Biochemist: The target is threonine--tRNA ligase from Eumetazoa, possibly just one domain of it: MMRELLVLSSSGKWPFWLSPRQALVVPVTSANDEYATKVRDQLHGAGFMVSVDTDPGRTLNKKIRTGQLAQYNFILVVGDKESSSGTVNVRTRDNKVHGEHTVEHVIERFRAFASSKTLEAEQEY

The starting minibinder is: MSLFEFFRKLAIKRAINSEDLFYVRKGIAVFMLIKELYEKNESISEEKLEKLLKEFLKFLESGDKEKTFKKYLKMAKKLFKSEDFEEIFQ

Computed backbone of the complex, before any changes:
């Protein structure tokens, strides 16, 4: 059996249901700041610890890297396509991109992770 | 294994049955800030850090999380003297 404890500890991550940084919404450009804030508000209203990075001094790649270093369980990238579709592009720190999902789908998955107290939310998405 | 990883693993075990998840998550936010500040400040002794992290665990086990959170946060502020802790309590 592989050393599962070492794998979990090497991430330095908190399981989703305990995390004070469950998701970070990242706009692709400043034109997407309003939609990004709306998404943050929707997820926050659903009961999750979510922030948005609208800092005009950071590039998209810097916002994503900064969020990953800050140990956000999920990074939700939103551009013009996502704004027009009511979606987000779901990314995790484990180098997986889970693609485009509606905000409602994200809320459904987050509720499932929180209720099950999974240790593996990023892998289960 | 670093001191922070040791305490993180213990904290997960201690929190699994907690009902005060907003306080628990706030306490973990303080823990994460302590780690960030400690990594920037070489003058903080490991002994003082360990005492603070033990207080974090006491908070997680406590039936009075508001009182024990306040004690834990006060110790962190005294040791690191950072205004960043003020934003967590919002």
């Amino acid at each position: 059996m592989m050393r599962e404890l070492l794998v979990l500890s090497s991430s330095g991550k908190w399981p989703f249901w305990l995390s004070p940084r469950q998701a970070l919404v990242v706009p692709v450009t400043s034109a997407n700041d309003e939609y990004a804030t709306k998404v943050r508000d929707q997820l926050h209203g659903a009961g999750f610890m979510v922030s948005v990075d609208t800092d005009p001094g950071r590039t998209l790649n810097k916002k994503i890297r900064t969020g990953q270093l800050a140990q956000y369980n999920f990074i939700l990238v939103v551009g013009d396509k996502e704004s027009s579709s009511g979606t987000v592009n779901v990314r995790t720190r484990d180098n997986k991109v889970h693609g485009e999902h509606t905000v409602e789908h994200v809320i459904e998955r987050f509720r499932a992770f929180a209720s099950s107290k999974t240790l593996e939310a990023e892998q289960e998405y | 294994m670093s001191l922070f990883e040791f305490f993180r693993k213990l904290a997960i075990k201690r929190a699994i049955n907690s009902e005060d998840l907003f306080y628990v998550r706030k306490g973990i936010a303080v823990f994460m800030l302590i780690k960030e500040l400690y990594e920037k400040n070489e003058s903080i002794s490991e002994e003082k850090l360990e005492k603070l992290l033990k207080e974090f665990l006491k908070f997680l086990e406590s039936g009075d999380k508001e009182k024990t959170f306040k004690k834990y946060l006060k110790m962190a502020k005294k040791l690191f003297k950072s205004e960043d802790f003020e934003e967590i309590f919002q």

Structural biologist: All structures and binding effects here are computed, not measured, and may be mistaken.

Biochemist: The first mutant combines K9L, I16M, V24P and K81G. Binder K9 grazes target S9, I16 meets target W17 and K117, V24 brushes target L18, and K81 has no steady contact. What happens?

Structural biologist: It outperforms the start in silico and becomes the current lead. L9 rests against target V7 and L8, while M16 keeps the backbone hydrogen bond to K117 and adds packing there. Extra nonpolar contact may help, but no edit is isolated.

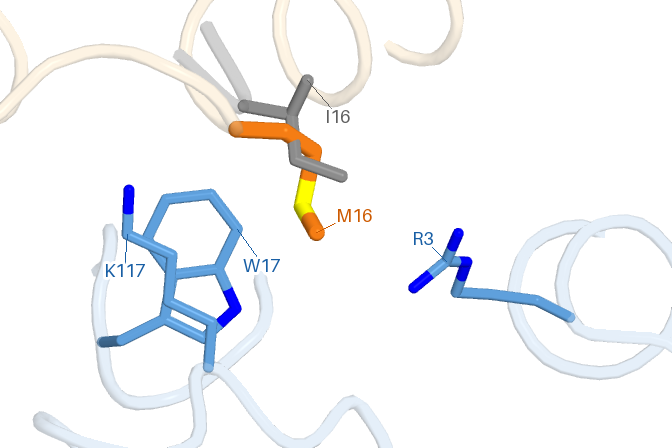
I16M beside target R3, W17 and K117, with the old side chain gray, the new one orange and target residues blue. Here and below, any dashes link polar atoms that lie close in one sampled model; the description keeps to bonds found in a majority of the models.

Biochemist: What about R8Q? The arginine hydrogen-bonds to the target backbone at V7 and K13 and lies against S11, G12 and W14.

Structural biologist: This mutant underperforms the current lead in silico. The pose shifts, with Q8 bonding to target S9 and binder E5 losing its bonds to target S11 and G12. Those losses may explain it.

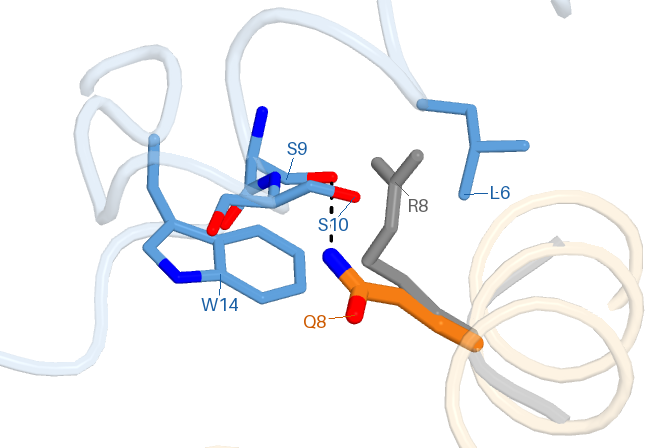
R8Q with target L6, S9, S10 and W14, the old binder laid onto the new pose.

Biochemist: And A11L, where the helix 1 alanine sits against target W14?

Structural biologist: It underperforms in silico by a wide margin. The leucine hardly reaches W14 and the binder shifts, suggesting that this spot has room only for something small.

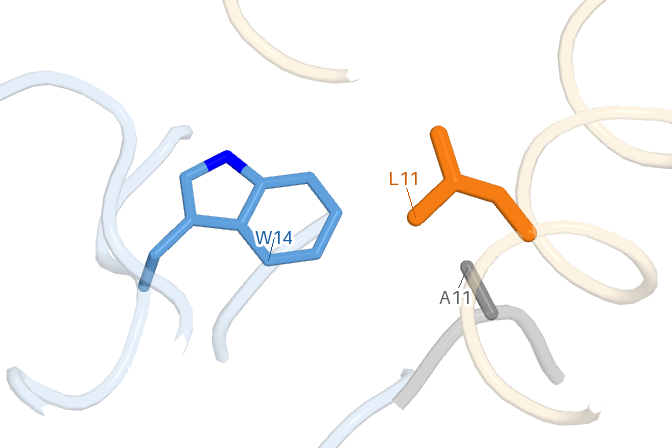
A11L beside target W14.

Biochemist: In helix 2, I28 touches target W14, L18 and P20. How does I28V fare?

Structural biologist: It outperforms the current lead in silico and replaces it. Valine keeps those partners, and binder F56 now reaches W14, although E5 loses its bonds. A smaller side chain may let the helices settle around the tryptophan.

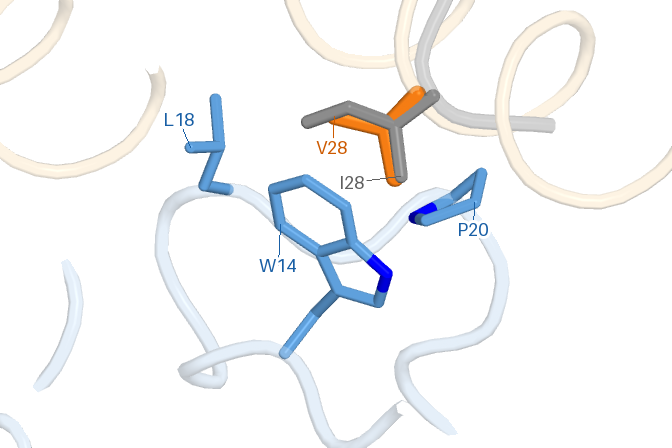
I28V with target W14, L18 and P20.

Biochemist: Take L9F, L21F and F31L together. Binder L9 now has no steady partner, L21 touches target W17, and F31 touches target W14.

Structural biologist: The mutant badly underperforms in silico, with no reliable placement on the target. Reshaping the contacts with both tryptophans could be responsible, but I can't separate the edits.

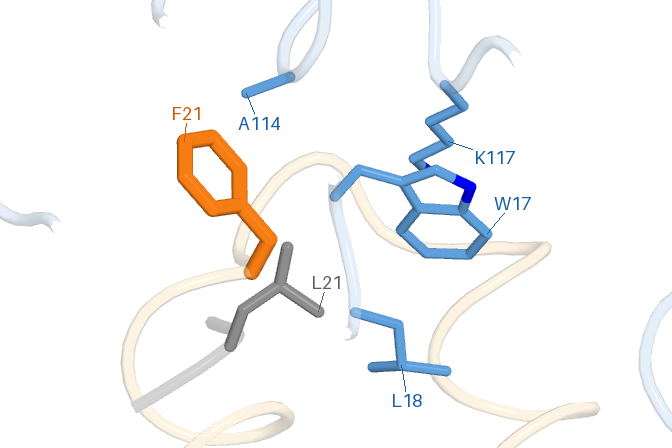
L21F with target W17, L18, A114 and K117.

Biochemist: How about P24A, R25Q and F56Y? P24 skims target L18, R25 bonds to the target's W17 backbone and touches L18 and S19, and F56 meets target W14.

Structural biologist: In silico, that combination underperforms heavily. A24 still skims L18, Q25 bonds to target S19 and Q22 instead, and Y56 leaves W14. Losing that aromatic contact may contribute, though the blame could be shared.

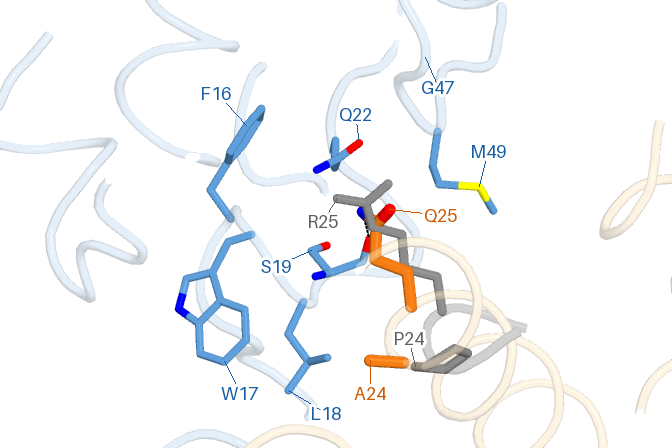
R25Q and P24A with target F16, W17, L18, S19, Q22, G47 and M49.

Biochemist: L10 makes no lasting contact with the target. Does L10Q matter?

Structural biologist: It ties with the current lead in silico and isn't kept. Glutamine also stays clear of the target, which probably explains the tolerance.

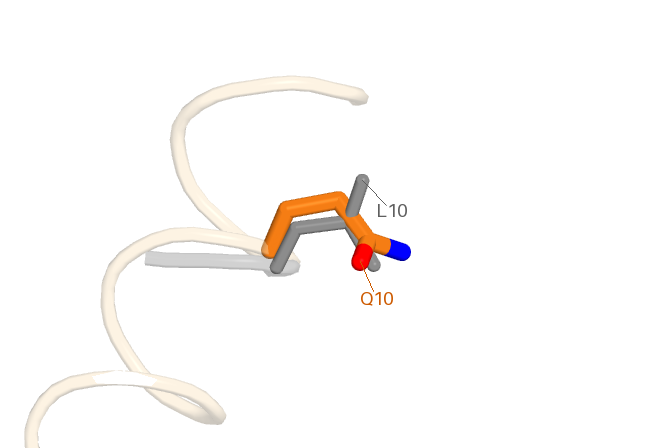
L10Q, with no target residue close enough to draw.

Biochemist: Suppose R8Q and L10Q come with S18I. R8 now touches target G12, K13 and W14, L10 has no partner, and the backbone of loop residue S18 bonds to target K117.

Structural biologist: This mutant outperforms in silico and becomes the current lead. Q8 keeps arginine's bond to the K13 backbone, I18 keeps the K117 bond, and Q10 stays free. Binder E5 gains target S9 and S10, and L9 gains target L5, so helix 1 may sit better. R8Q alone lost earlier, so S18I or the intervening I28V may change its effect.

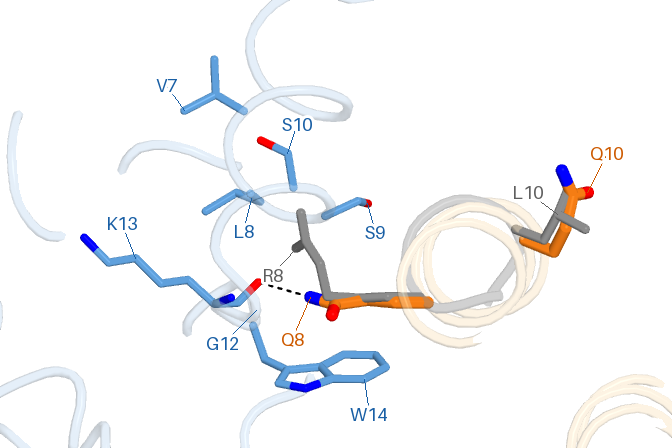
R8Q and L10Q with target V7, L8, S9, S10, G12, K13 and W14.

Biochemist: What of L49V in helix 3, with E83D and D84E in helix 5? None has a steady target contact.

Structural biologist: Performance in silico is about level, so the current lead stays. These conservative replacements remain off the interface. Binder F56 slips from target W14, suggesting that this contact is dispensable here.

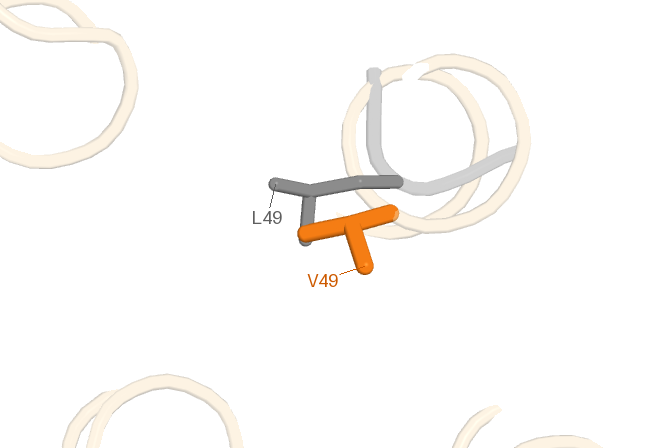
L49V, with no target residue near enough to show.

Biochemist: Consider A15M, I18N, L21V and F56W. A15 nestles against target W17 and L18, the backbones of A15 and I18 bond to target K117, L21 touches W17, and F56 touches W14.

Structural biologist: Together they underperform sharply in silico. The pose moves, M15 retains only L18, and W56 misses W14, while N18 and V21 keep their partners. Methionine may crowd a snug spot, but that edit isn't tested alone.

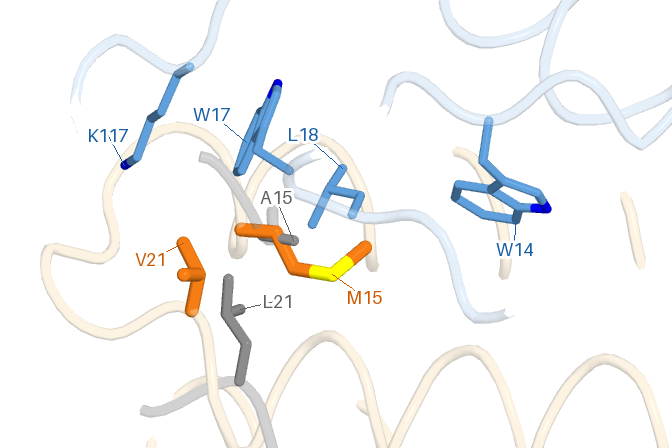
A15M and L21V with target W14, W17, L18 and K117.

Biochemist: And R25Q by itself, replacing the arginine that bonds to the target's W17 backbone and touches L18 and S19?

Structural biologist: It matches the current lead in silico and isn't adopted. Glutamine still touches L18 and bonds to the S19 backbone, so the charge seems unnecessary. That points toward P24A or F56Y in the earlier triple, although the background differs.

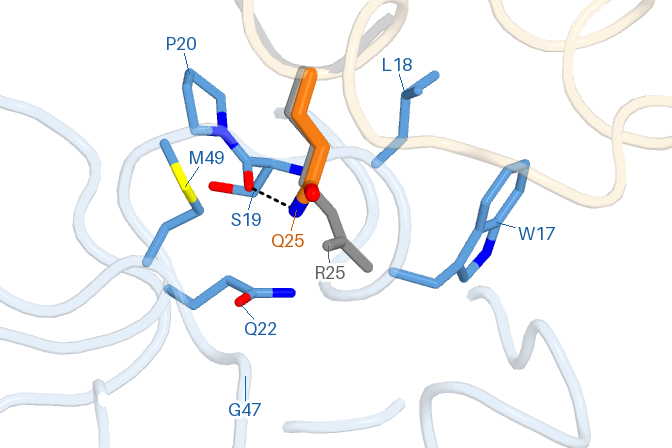
R25Q with target W17, L18, S19, P20, Q22, G47 and M49.

Biochemist: Q8 lies against target S9, G12 and W14 and bonds to the K13 backbone. What does Q8K do?

Structural biologist: Lysine underperforms in silico. It bonds to the target backbone at L8 and K13 but gives up S9 and G12, and binder L9 loses its backbone bond to S9. Fit along this stretch may matter more than an added hydrogen bond.

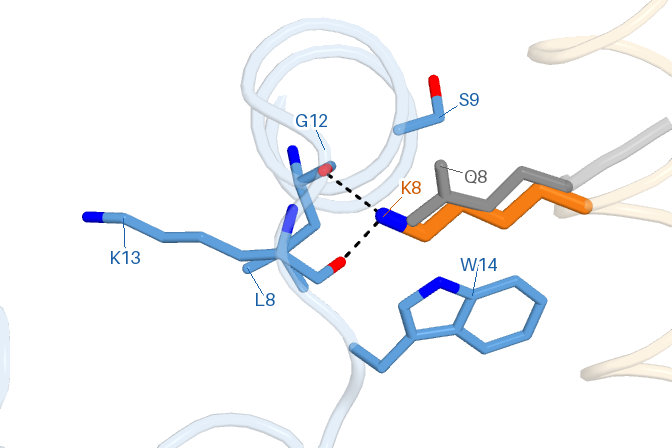
Q8K with target L8, S9, G12, K13 and W14.

Biochemist: M16 leans on target W17, its backbone bonded to K117. How about M16Y?

Structural biologist: There is no real change in silico, and methionine stays. Tyrosine keeps both interactions and adds packing with target M1 and K117. The contacts don't explain why that brings no gain.

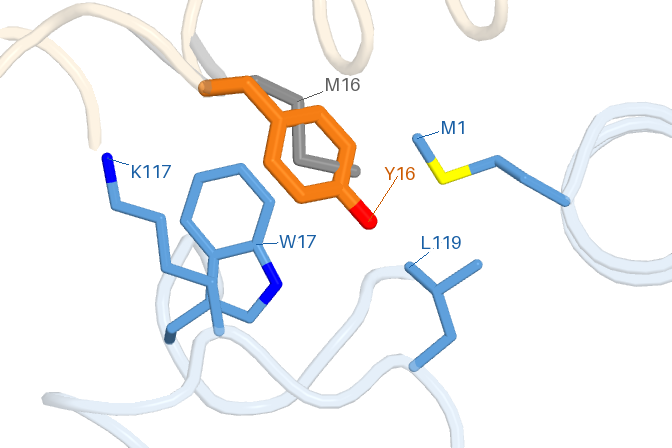
M16Y with target M1, W17, K117 and L119.

Biochemist: Now take E5H, Q8M, P24T and R25E. On the target, E5 touches S9 and S10, Q8 bonds to K13, P24 brushes L18, and R25 bonds to W17.

Structural biologist: The mutant severely underperforms in silico, and its position on the target is uncertain. Neither methionine nor glutamate can donate a side-chain hydrogen bond to a backbone carbonyl, which is one possible cause.

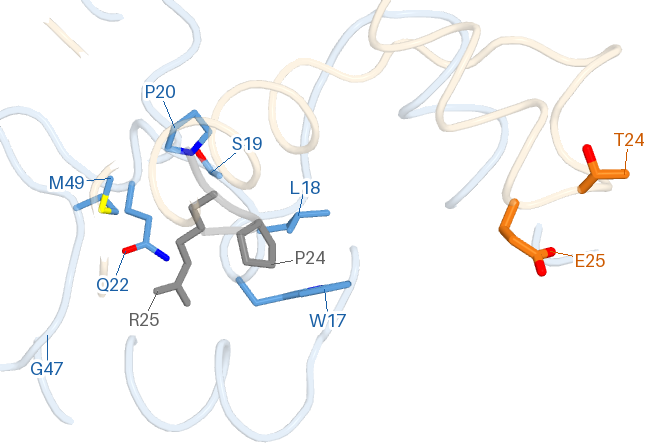
R25E and P24T laid onto the earlier design's pose, with target W17, L18, S19, P20, Q22, G47 and M49.

Biochemist: What about E86D, at a helix 5 position with no steady target contact?

Structural biologist: It draws level in silico and isn't retained. The shorter acid keeps the charge and stays off the target, so little change makes sense.

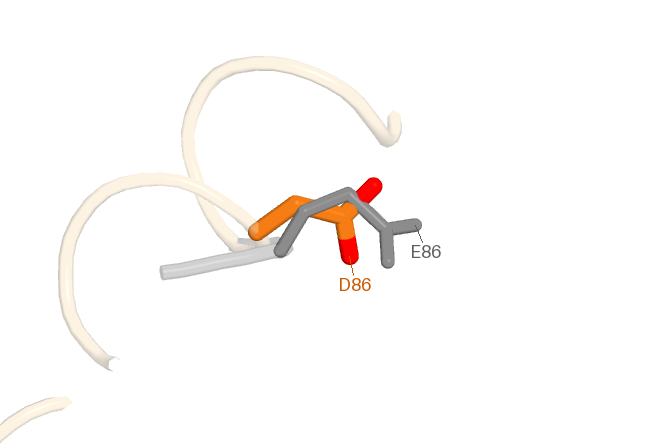
E86D, with no target residue within drawing range.

Biochemist: How do Q8R, L9K, M16K and V28I do together? On the target, Q8 meets S9 and G12 through W14, L9 meets L5 and S9, M16 meets W17 and K117, and V28 meets W14, L18 and P20.

Structural biologist: They underperform the current lead in silico. K16 and I28 keep their partners, but the pose shifts, R8 lacks the S9 contact, K9 loses touch, and binder I12 leaves target L5. Poorer nonpolar packing around L5 is a plausible cause, though not an isolated one.

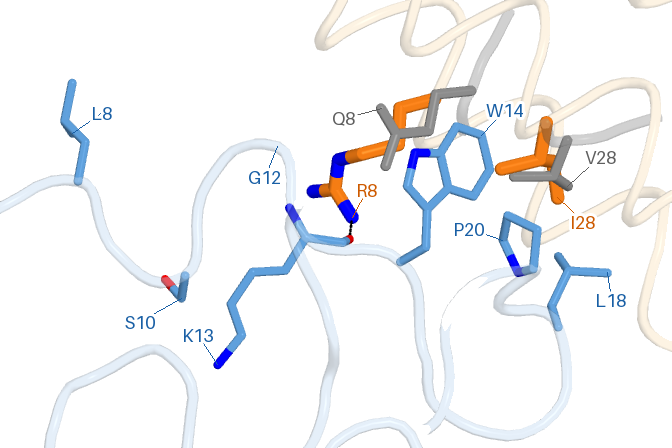
Q8R and V28I with target L8, S10, G12, K13, W14, L18 and P20.

Biochemist: And Q8F, I18E, R25A and F31V? Q8, I18 and R25 bond to target K13, K117 and W17 respectively, and F31 rests on target W14.

Structural biologist: This set underperforms drastically in silico, yielding no trustworthy binding arrangement. It removes hydrogen-bonding side chains and an aromatic partner for W14, and any of those changes might matter.

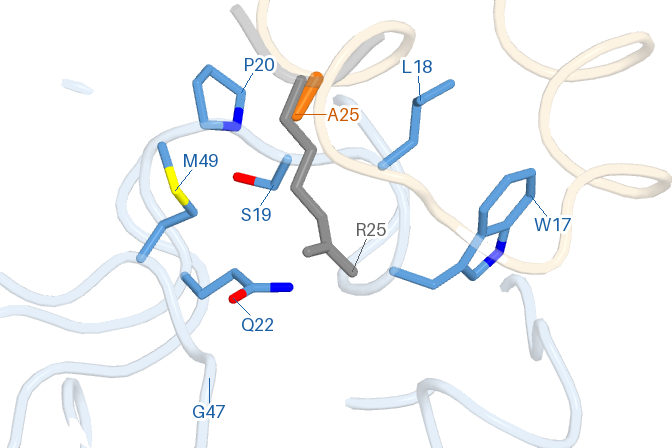
R25A laid onto the earlier design's pose, with target W17, L18, S19, P20, Q22, G47 and M49.

Biochemist: Which design comes out best?

Structural biologist: The one carrying R8Q, K9L, L10Q, I16M, S18I, V24P, I28V and K81G. It far outperforms the start in silico, with a confidently predicted interface. Its sequence is: MSLFEFFQLQAIKRAMNIEDLFYPRKGVAVFMLIKELYEKNESISEEKLEKLLKEFLKFLESGDKEKTFKKYLKMAKKLFGSEDFEEIFQ

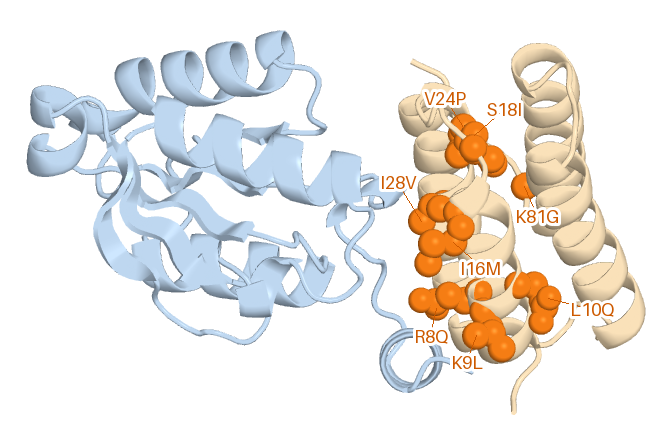
The final complex, target pale blue and binder pale orange, with side chains that differ from the start as orange spheres.

Biochemist: So what does this target want from a binder?

Structural biologist: The predictions favor nonpolar cover for target W14, W17, L18 and P20, supplied by binder A11, I12, A15, M16, L21, V28, A29, F31 and M32. They prefer alanine at 11 and valine at 28, while 16 accepts methionine or tyrosine. Binder L9 and I12 cover target L5, and the backbone at 15, 16 and 18 holds target K117.

At the edges, they favor side chains that donate hydrogen bonds to the target backbone: glutamine at 8, in this background, and arginine or glutamine at 25. The tested edits at 10, 49, 83, 84 and 86 make little difference. Avoid leucine at 11 and lysine at 8. Be wary, too, of bulk at 15, charge at 9 and shrinking F31, though those lose only in combination with other edits.